Designing a minibinder for methylated-DNA--protein-cysteine methyltransferase

The target is methylated-DNA--protein-cysteine methyltransferase.

Target sequence: MCVAVYSIDKSTLLGRTLMHSPVGELELSASVDGIVSVLLVKKNKAESELLDVTEDIGTLAQESIRKHLDQAQKELDEYFRGELTHFNVALDLSGTDFQQQVWRALQRIEYGESCSYQDIAEGISRPKAVRAVGAANGANPVAIIVPCHRVIGKNGKLTGYAYGVEMKQYLLDLEQGNGRSGL

Starting binder: DDEEDEDALEDLTEYELRAFVRRELRIAARIVRAAIANGVPEENIAEFLEWQLEYIELVLRRHRRRRRRRRR

Predicted starting complex, target first:
Amino acid sequence: MCVAVYSIDKSTLLGRTLMHSPVGELELSASVDGIVSVLLVKKNKAESELLDVTEDIGTLAQESIRKHLDQAQKELDEYFRGELTHFNVALDLSGTDFQQQVWRALQRIEYGESCSYQDIAEGISRPKAVRAVGAANGANPVAIIVPCHRVIGKNGKLTGYAYGVEMKQYLLDLEQGNGRSGL
Amino acid sequence: DDEEDEDALEDLTEYELRAFVRRELRIAARIVRAAIANGVPEENIAEFLEWQLEYIELVLRRHRRRRRRRRR
Repeated sequence: MCVAVYSIDKSTLLGRTLMHSPVGELELSASVDGIVSVLLVKKNKAESELLDVTEDIGTLAQESIRKHLDQAQKELDEYFRGELTHFNVALDLSGTDFQQQVWRALQRIEYGESCSYQDIAEGISRPKAVRAVGAANGANPVAIIVPCHRVIGKNGKLTGYAYGVEMKQYLLDLEQGNGRSGL
Repeated sequence: DDEEDEDALEDLTEYELRAFVRRELRIAARIVRAAIANGVPEENIAEFLEWQLEYIELVLRRHRRRRRRRRR
């Protein structure tokens, strides 16, 4: 869930699930159109209160949402095993046009590569909007799949937003294949 | 240049602006809670919040600038 209650499209029904990962518990949420959020969470009463999909929305909507969640979980599992370099799961990103330009530019950063906030700003033809790019990168609702961790440089303190330097380093090492038995 | 950064942003209606601010604050709060739970240093959390508040301010300044031009 991108804090979905106040996305510009506030009528979107969401389903969610939790999955285990090497970096901790991940909360996935989806609409009928695709994955809406991936967040690293801890066991926390407030975060476990997301609405579950119910049968009163029809079986086709439930199946679509469940398919998105199942696919995202499978692809994330494969990613963490080093077996997947490109996510194919559908995304349903909600945000301003500027935010969506930034998030689409993040998706163009290849597996195992990185770039700076300036590179992103230039790539969306807004070379002077570096601070706004940084803010949009930090507000990325779909961690890992939209690869905000691949943006590195001068504001690396909370890059990857809620997850800290250790998780960011873990993901970067995984993508370069160096986090494996080469220790 | 702040003015060029503002010009990169889209125009929002008053309703959309309020929804935007509420959404951004909720996202920031959720991220901060996760950061605290994962032991992220307070300095890094403060820097994240500074970036988010600067972004919100840029959107608000663009909205106020657009309203001024339309009143002329």

All structures and outcomes here are computed predictions, with no laboratory measurement behind them.

Design 1. What does E10N, in the loop after the binder's first helix, do to the starting design?

Result: It is predicted to diminish binding. Binder Glu10 hydrogen-bonds to target Thr96 and the backbone of Asp97 and Phe98, where a helix begins. Such sites often favor a negative charge, which asparagine lacks. That explanation is tentative, since the mutant cannot be placed reliably on the target. The starting design remains the running best.

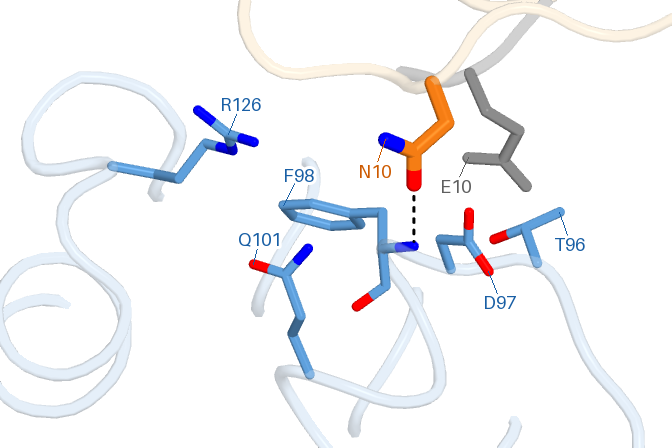
E10N near target Thr96, Asp97 and Phe98, with the old side chain gray, the new one orange and target residues blue. Only one of the repeated predictions is pictured each time, with dashes for its possible hydrogen bonds; the text goes by what most predictions agree on, which may be fewer bonds.

Design 2. How does Y55K, in the binder's third helix, fare?

Result: Predicted binding diminishes, and Tyr55 stays. This tyrosine hydrogen-bonds to target Thr96 and rests against Gln99, Ala132 and Ala135. The variant's position on the target is uncertain, but a flexible, charged lysine is plausibly a poor substitute for a ring lying over two alanines.

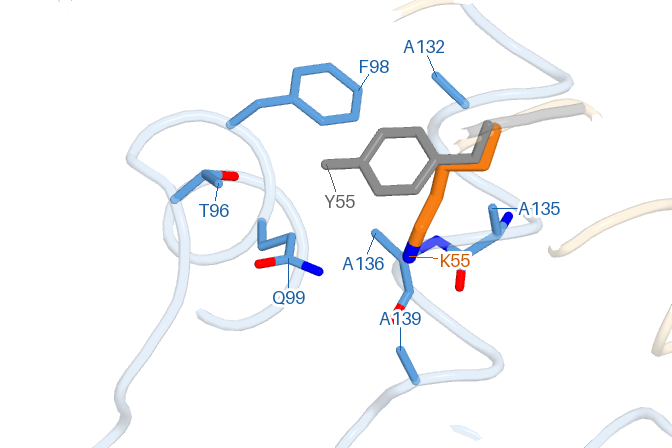
Y55K, laid onto the earlier design's pose, with target Thr96, Gln99, Ala132 and Ala135.

Design 3. What happens with I31K, in the binder's second helix?

Result: The mutation is predicted to boost binding and enters the running best. Binder Ile31 only grazes target Gly138 and Ala162. Lysine hydrogen-bonds to the backbone of target Gly138 and Asn140 and lies against Ala162 and Tyr163. Its length probably lets the amino group reach backbone carbonyls while its carbon chain supplies packing.

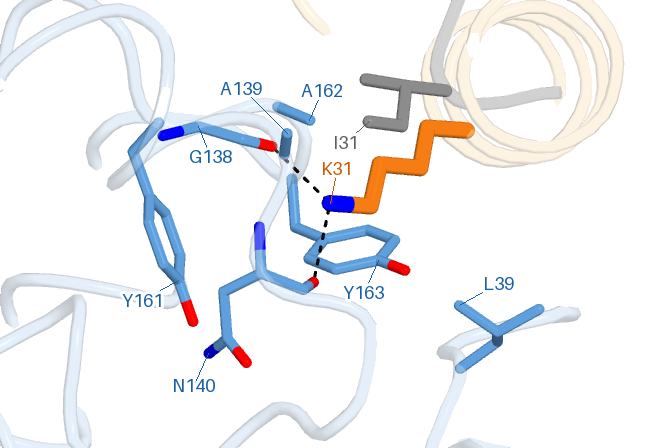
I31K with target Gly138, Asn140, Ala162 and Tyr163.

Design 4. What comes of shortening an acidic side chain in the binder's loop with E10D?

Result: Predicted binding is about the same, so Glu10 is retained. Both acids hydrogen-bond to the backbone of target Asp97 and Phe98, and both sit near the like charge of Asp97. Aspartate also bonds to target Thr96, which glutamate now only packs against. Together with E10N, this suggests that charge matters more here than length.

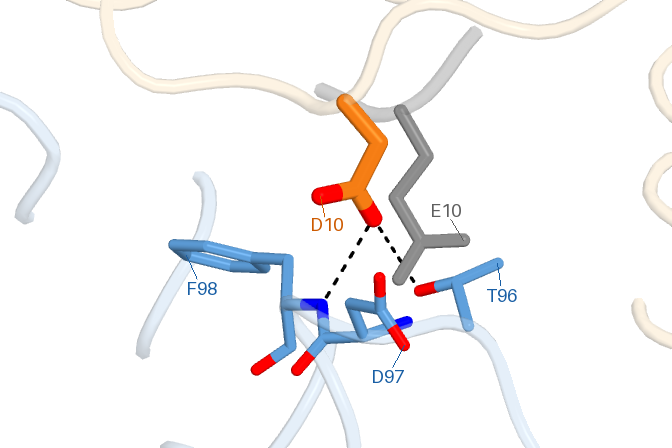
E10D beside target Thr96, Asp97 and Phe98.

Design 5. How does A34D+Q52G, spanning the binder's second and third helices, compare with the running best?

Result: The pair is predicted to diminish binding and is dropped. Binder Ala34 lightly brushes target Leu40, Val41 and Tyr163, while aspartate brushes only the first two. Glycine removes the hydrogen bond from binder Gln52 to the backbone of target Ala135. Elsewhere, binder Phe48 trades target Gly138 for Tyr161, and binder Tyr55 loses target Ala132. An acid near nonpolar groups or a helix-loosening glycine could be responsible, but their effects cannot be separated.

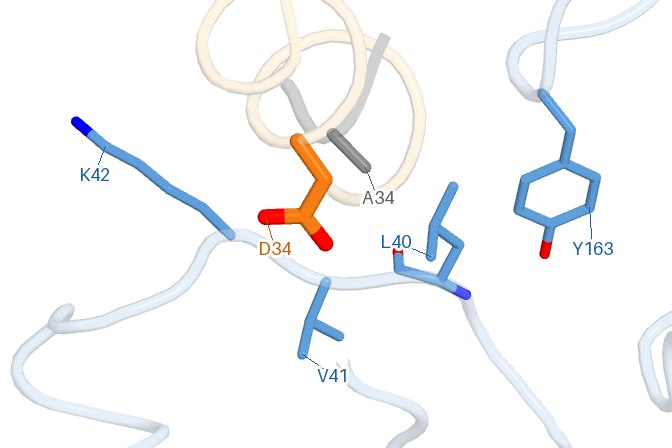
A34D with target Leu40, Val41, Lys42 and Tyr163.

Design 6. What is the effect of A37D, late in the binder's second helix?

Result: A boost in binding is predicted, making this the running best. Binder Ala37 has no consistent target contact in the preceding best, whereas aspartate rests against target Lys42. Their opposite charges may help, although no salt bridge is seen.

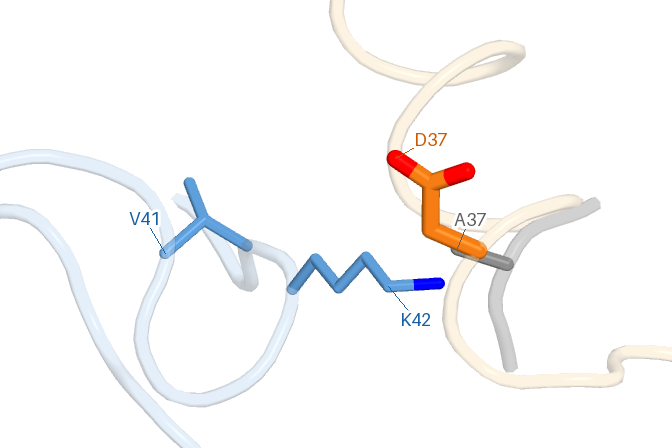
A37D beside target Val41 and Lys42.

Design 7. What does Q52F do in the binder's third helix?

Result: It diminishes predicted binding, so Gln52 stays. Phenylalanine cannot make glutamine's hydrogen bond to the backbone of target Ala135 and finds no lasting contact of its own, though binder Asn44 gains one with target Gly164. Both designs that replace Gln52 lose this bond and fare worse, which suggests that it is useful.

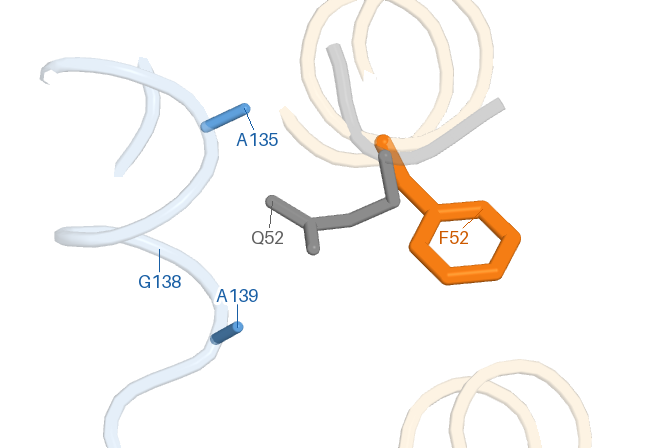
Q52F with target Ala135, Gly138 and Ala139.

Design 8. How does the binder respond to I27L, in its second helix?

Result: Leucine is predicted to boost binding and is carried forward. Binder Ile27 makes no regular contact with the target, but Leu27 settles against target Leu39 and Pro141. The two side chains are the same size, so moving the branch farther from the backbone probably gives a better fit to this nonpolar patch.

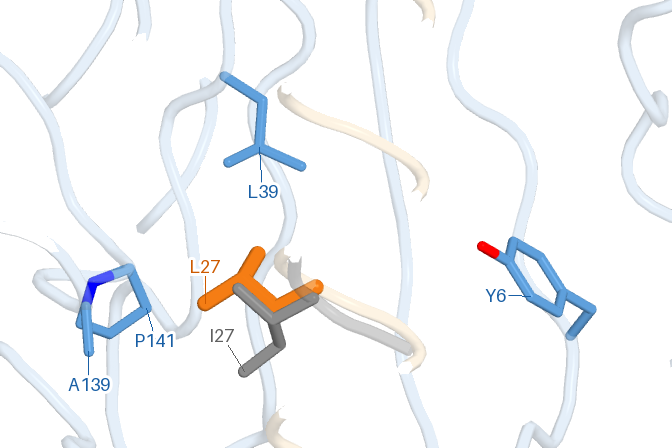
I27L with target Leu39, Ala139 and Pro141.

Design 9. What follows from E24D, also in the binder's second helix?

Result: Predicted binding hardly changes, and the running best keeps Glu24. Either acid hydrogen-bonds to target Gln99, so this contact appears to tolerate a side chain shorter by one carbon.

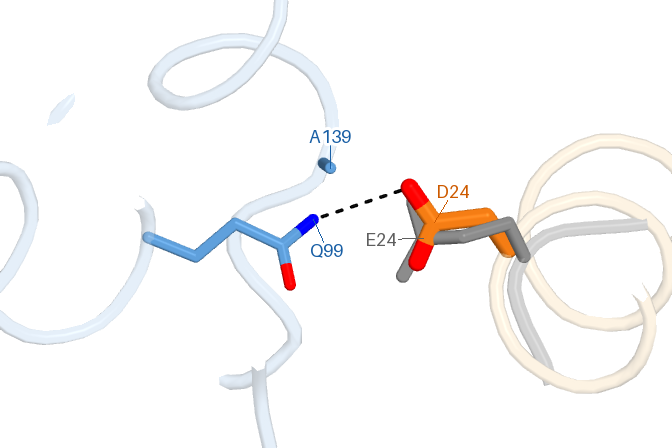
E24D near target Gln99 and Ala139.

Design 10. How does K31V, in the same helix, fare?

Result: It is predicted to diminish binding sharply, and Lys31 is kept. Valine loses the hydrogen bonds to the backbone of target Gly138 and Asn140, leaves Tyr163 and scarcely reaches Ala162. Binder Leu27 swaps target Leu39 for Ala139, while binder Glu47 and Gln52 lose their packing against target Thr159 and Ala139, respectively. Like the original isoleucine, valine seems to lack the reach and the polar tip that this site favors.

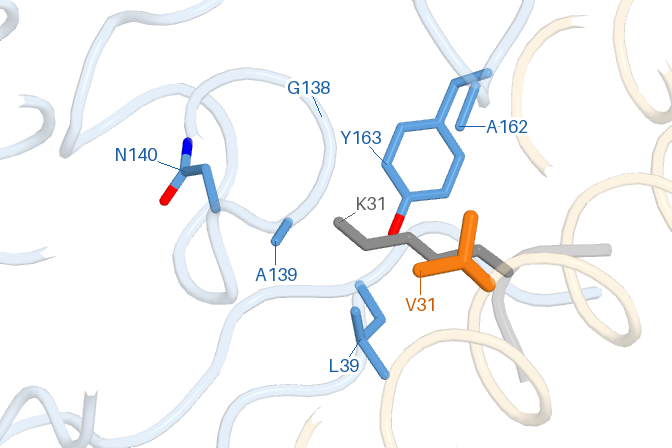
K31V with target Gly138, Asn140, Ala162 and Tyr163.

Design 11. What happens when Y55F removes a hydroxyl group from the binder's third helix?

Result: Predicted binding gets a boost, and Phe55 joins the running best. Both rings lie against target Phe98, Gln99, Ala132 and Ala135. By this stage the tyrosine no longer hydrogen-bonds to target Thr96, so its hydroxyl may be a polar group with no good partner. Elsewhere, binder Arg23 gains a hydrogen bond to the backbone of target Ser94, and binder Glu47 loses contact with target Thr159. Read alongside Y55K, the outcome points to the ring as the useful part.

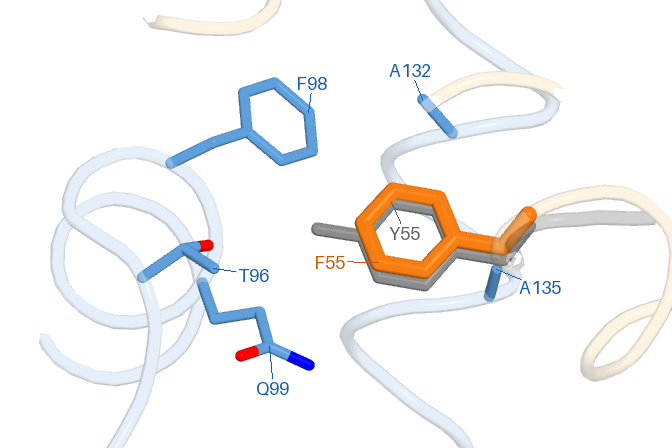
Y55F with target Phe98, Gln99, Ala132 and Ala135.

Design 12. What is the effect of D1G+E24N, at the binder's amino terminus and in its second helix?

Result: Together they are predicted to boost binding, and both are carried forward. Binder Asp1 has no persistent target contact, and glycine only skims target Lys128. Binder Asn24 preserves the hydrogen bond to target Gln99, against which binder Phe20 now also packs. That bond evidently needs no negative charge, but these small changes do not clearly explain the gain, and neither mutation can be credited alone.

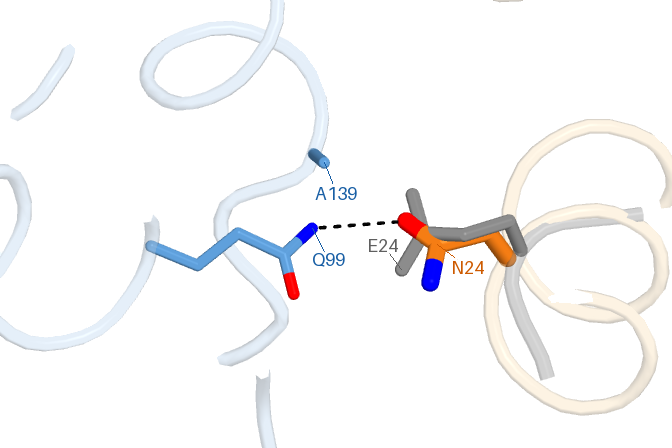
E24N near target Gln99 and Ala139.

Design 13. What does W51E do in the binder's third helix?

Result: Binding is predicted to stay about level, and Trp51 remains. The tryptophan covers target Tyr117, Gly134, Ala135 and Gly160 and hydrogen-bonds to the backbone of Arg131. Glutamate keeps only the contact with Ala135. The contacts do not explain why so much can be lost at no apparent cost, a reminder that a large footprint need not make a residue essential.

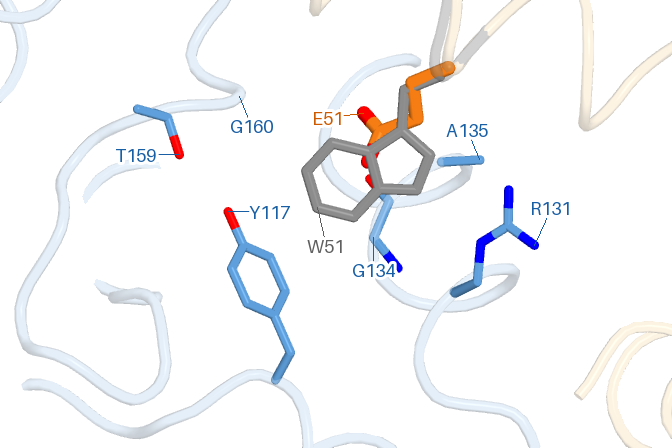
W51E with target Tyr117, Arg131, Gly134, Ala135 and Gly160.

Design 14. How does E4D, in the binder's first helix, compare?

Result: It leaves predicted binding essentially unchanged and is not adopted. Glutamate and aspartate both rest against target Lys128. Each offers a negative charge to the lysine, which may be why length makes little difference.

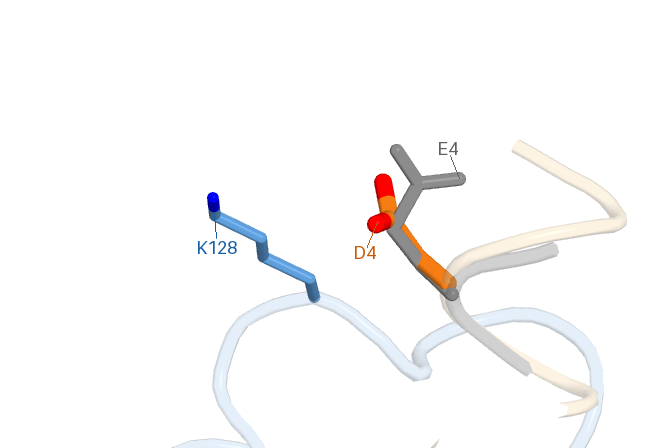
E4D beside target Lys128.

Design 15. What comes of D5Y, at the neighboring binder position?

Result: Tyrosine is predicted to diminish binding, so Asp5 stays. The aspartate packs against target Ala129, Arg131 and Ala132 and hydrogen-bonds to the backbone of the latter two. Tyrosine still touches Arg131 and Ala132 but loses those bonds and the Ala129 contact. Binder Glu4, Ala8 and Leu9 also part from target Lys128, Arg126 and Phe98, respectively. A small acid probably suits the backbone amides at the start of this target helix, whereas a bulky ring may push the surrounding binder segment away.

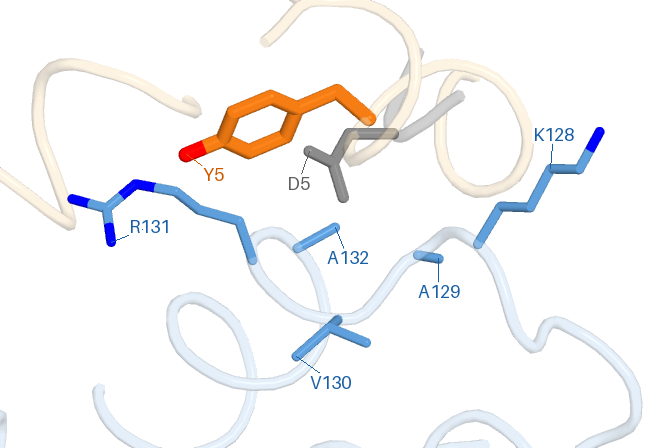
D5Y with target Lys128, Ala129, Arg131 and Ala132.

The overall best is design 12, which carries D1G+E24N+I27L+I31K+A37D+Y55F. It is predicted to bind far better than the starting design, and its interface is modelled with confidence.

Final binder: GDEEDEDALEDLTEYELRAFVRRNLRLAARKVRAAIDNGVPEENIAEFLEWQLEFIELVLRRHRRRRRRRRR

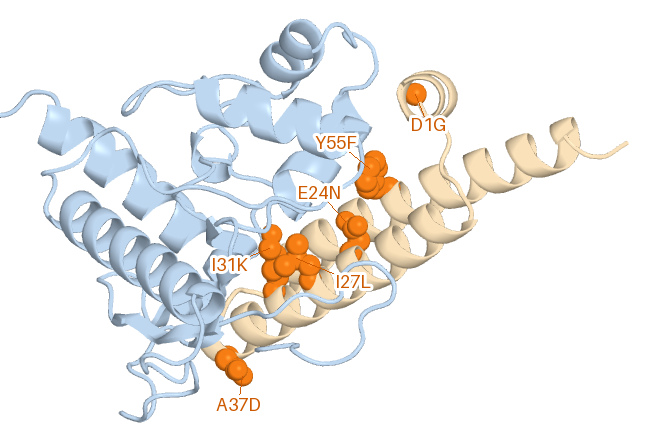
The whole final complex, with the target pale blue, the binder pale orange and side chains that differ from the start as orange spheres.

Against this target, the predictions favor side chains that hydrogen-bond to its backbone. The clearest case is binder Lys31, reaching target Gly138 and Asn140. They also favor aspartate at binder position 5 and either acid at 10, each near the start of a target helix, and glutamine at 52, facing target Ala135.

For packing, they favor leucine at binder position 27, against target Leu39 and Pro141, and an aromatic ring at 55, preferably phenylalanine, against target Phe98, Gln99, Ala132 and Ala135. Aspartate is preferred to alanine at binder position 37, although its contact with target Lys42 does not persist in the final complex. There is more freedom at binder position 24, where glutamate, aspartate and asparagine all bond to target Gln99, at 4, which accepts either acid, and at 51, which tolerates glutamate in place of tryptophan.

The binder changes that the predictions disfavor are a branched nonpolar residue at 31, lysine at 55, a neutral amide at 10, a bulky ring at 5 or 52, and aspartate at 34 combined with glycine at 52.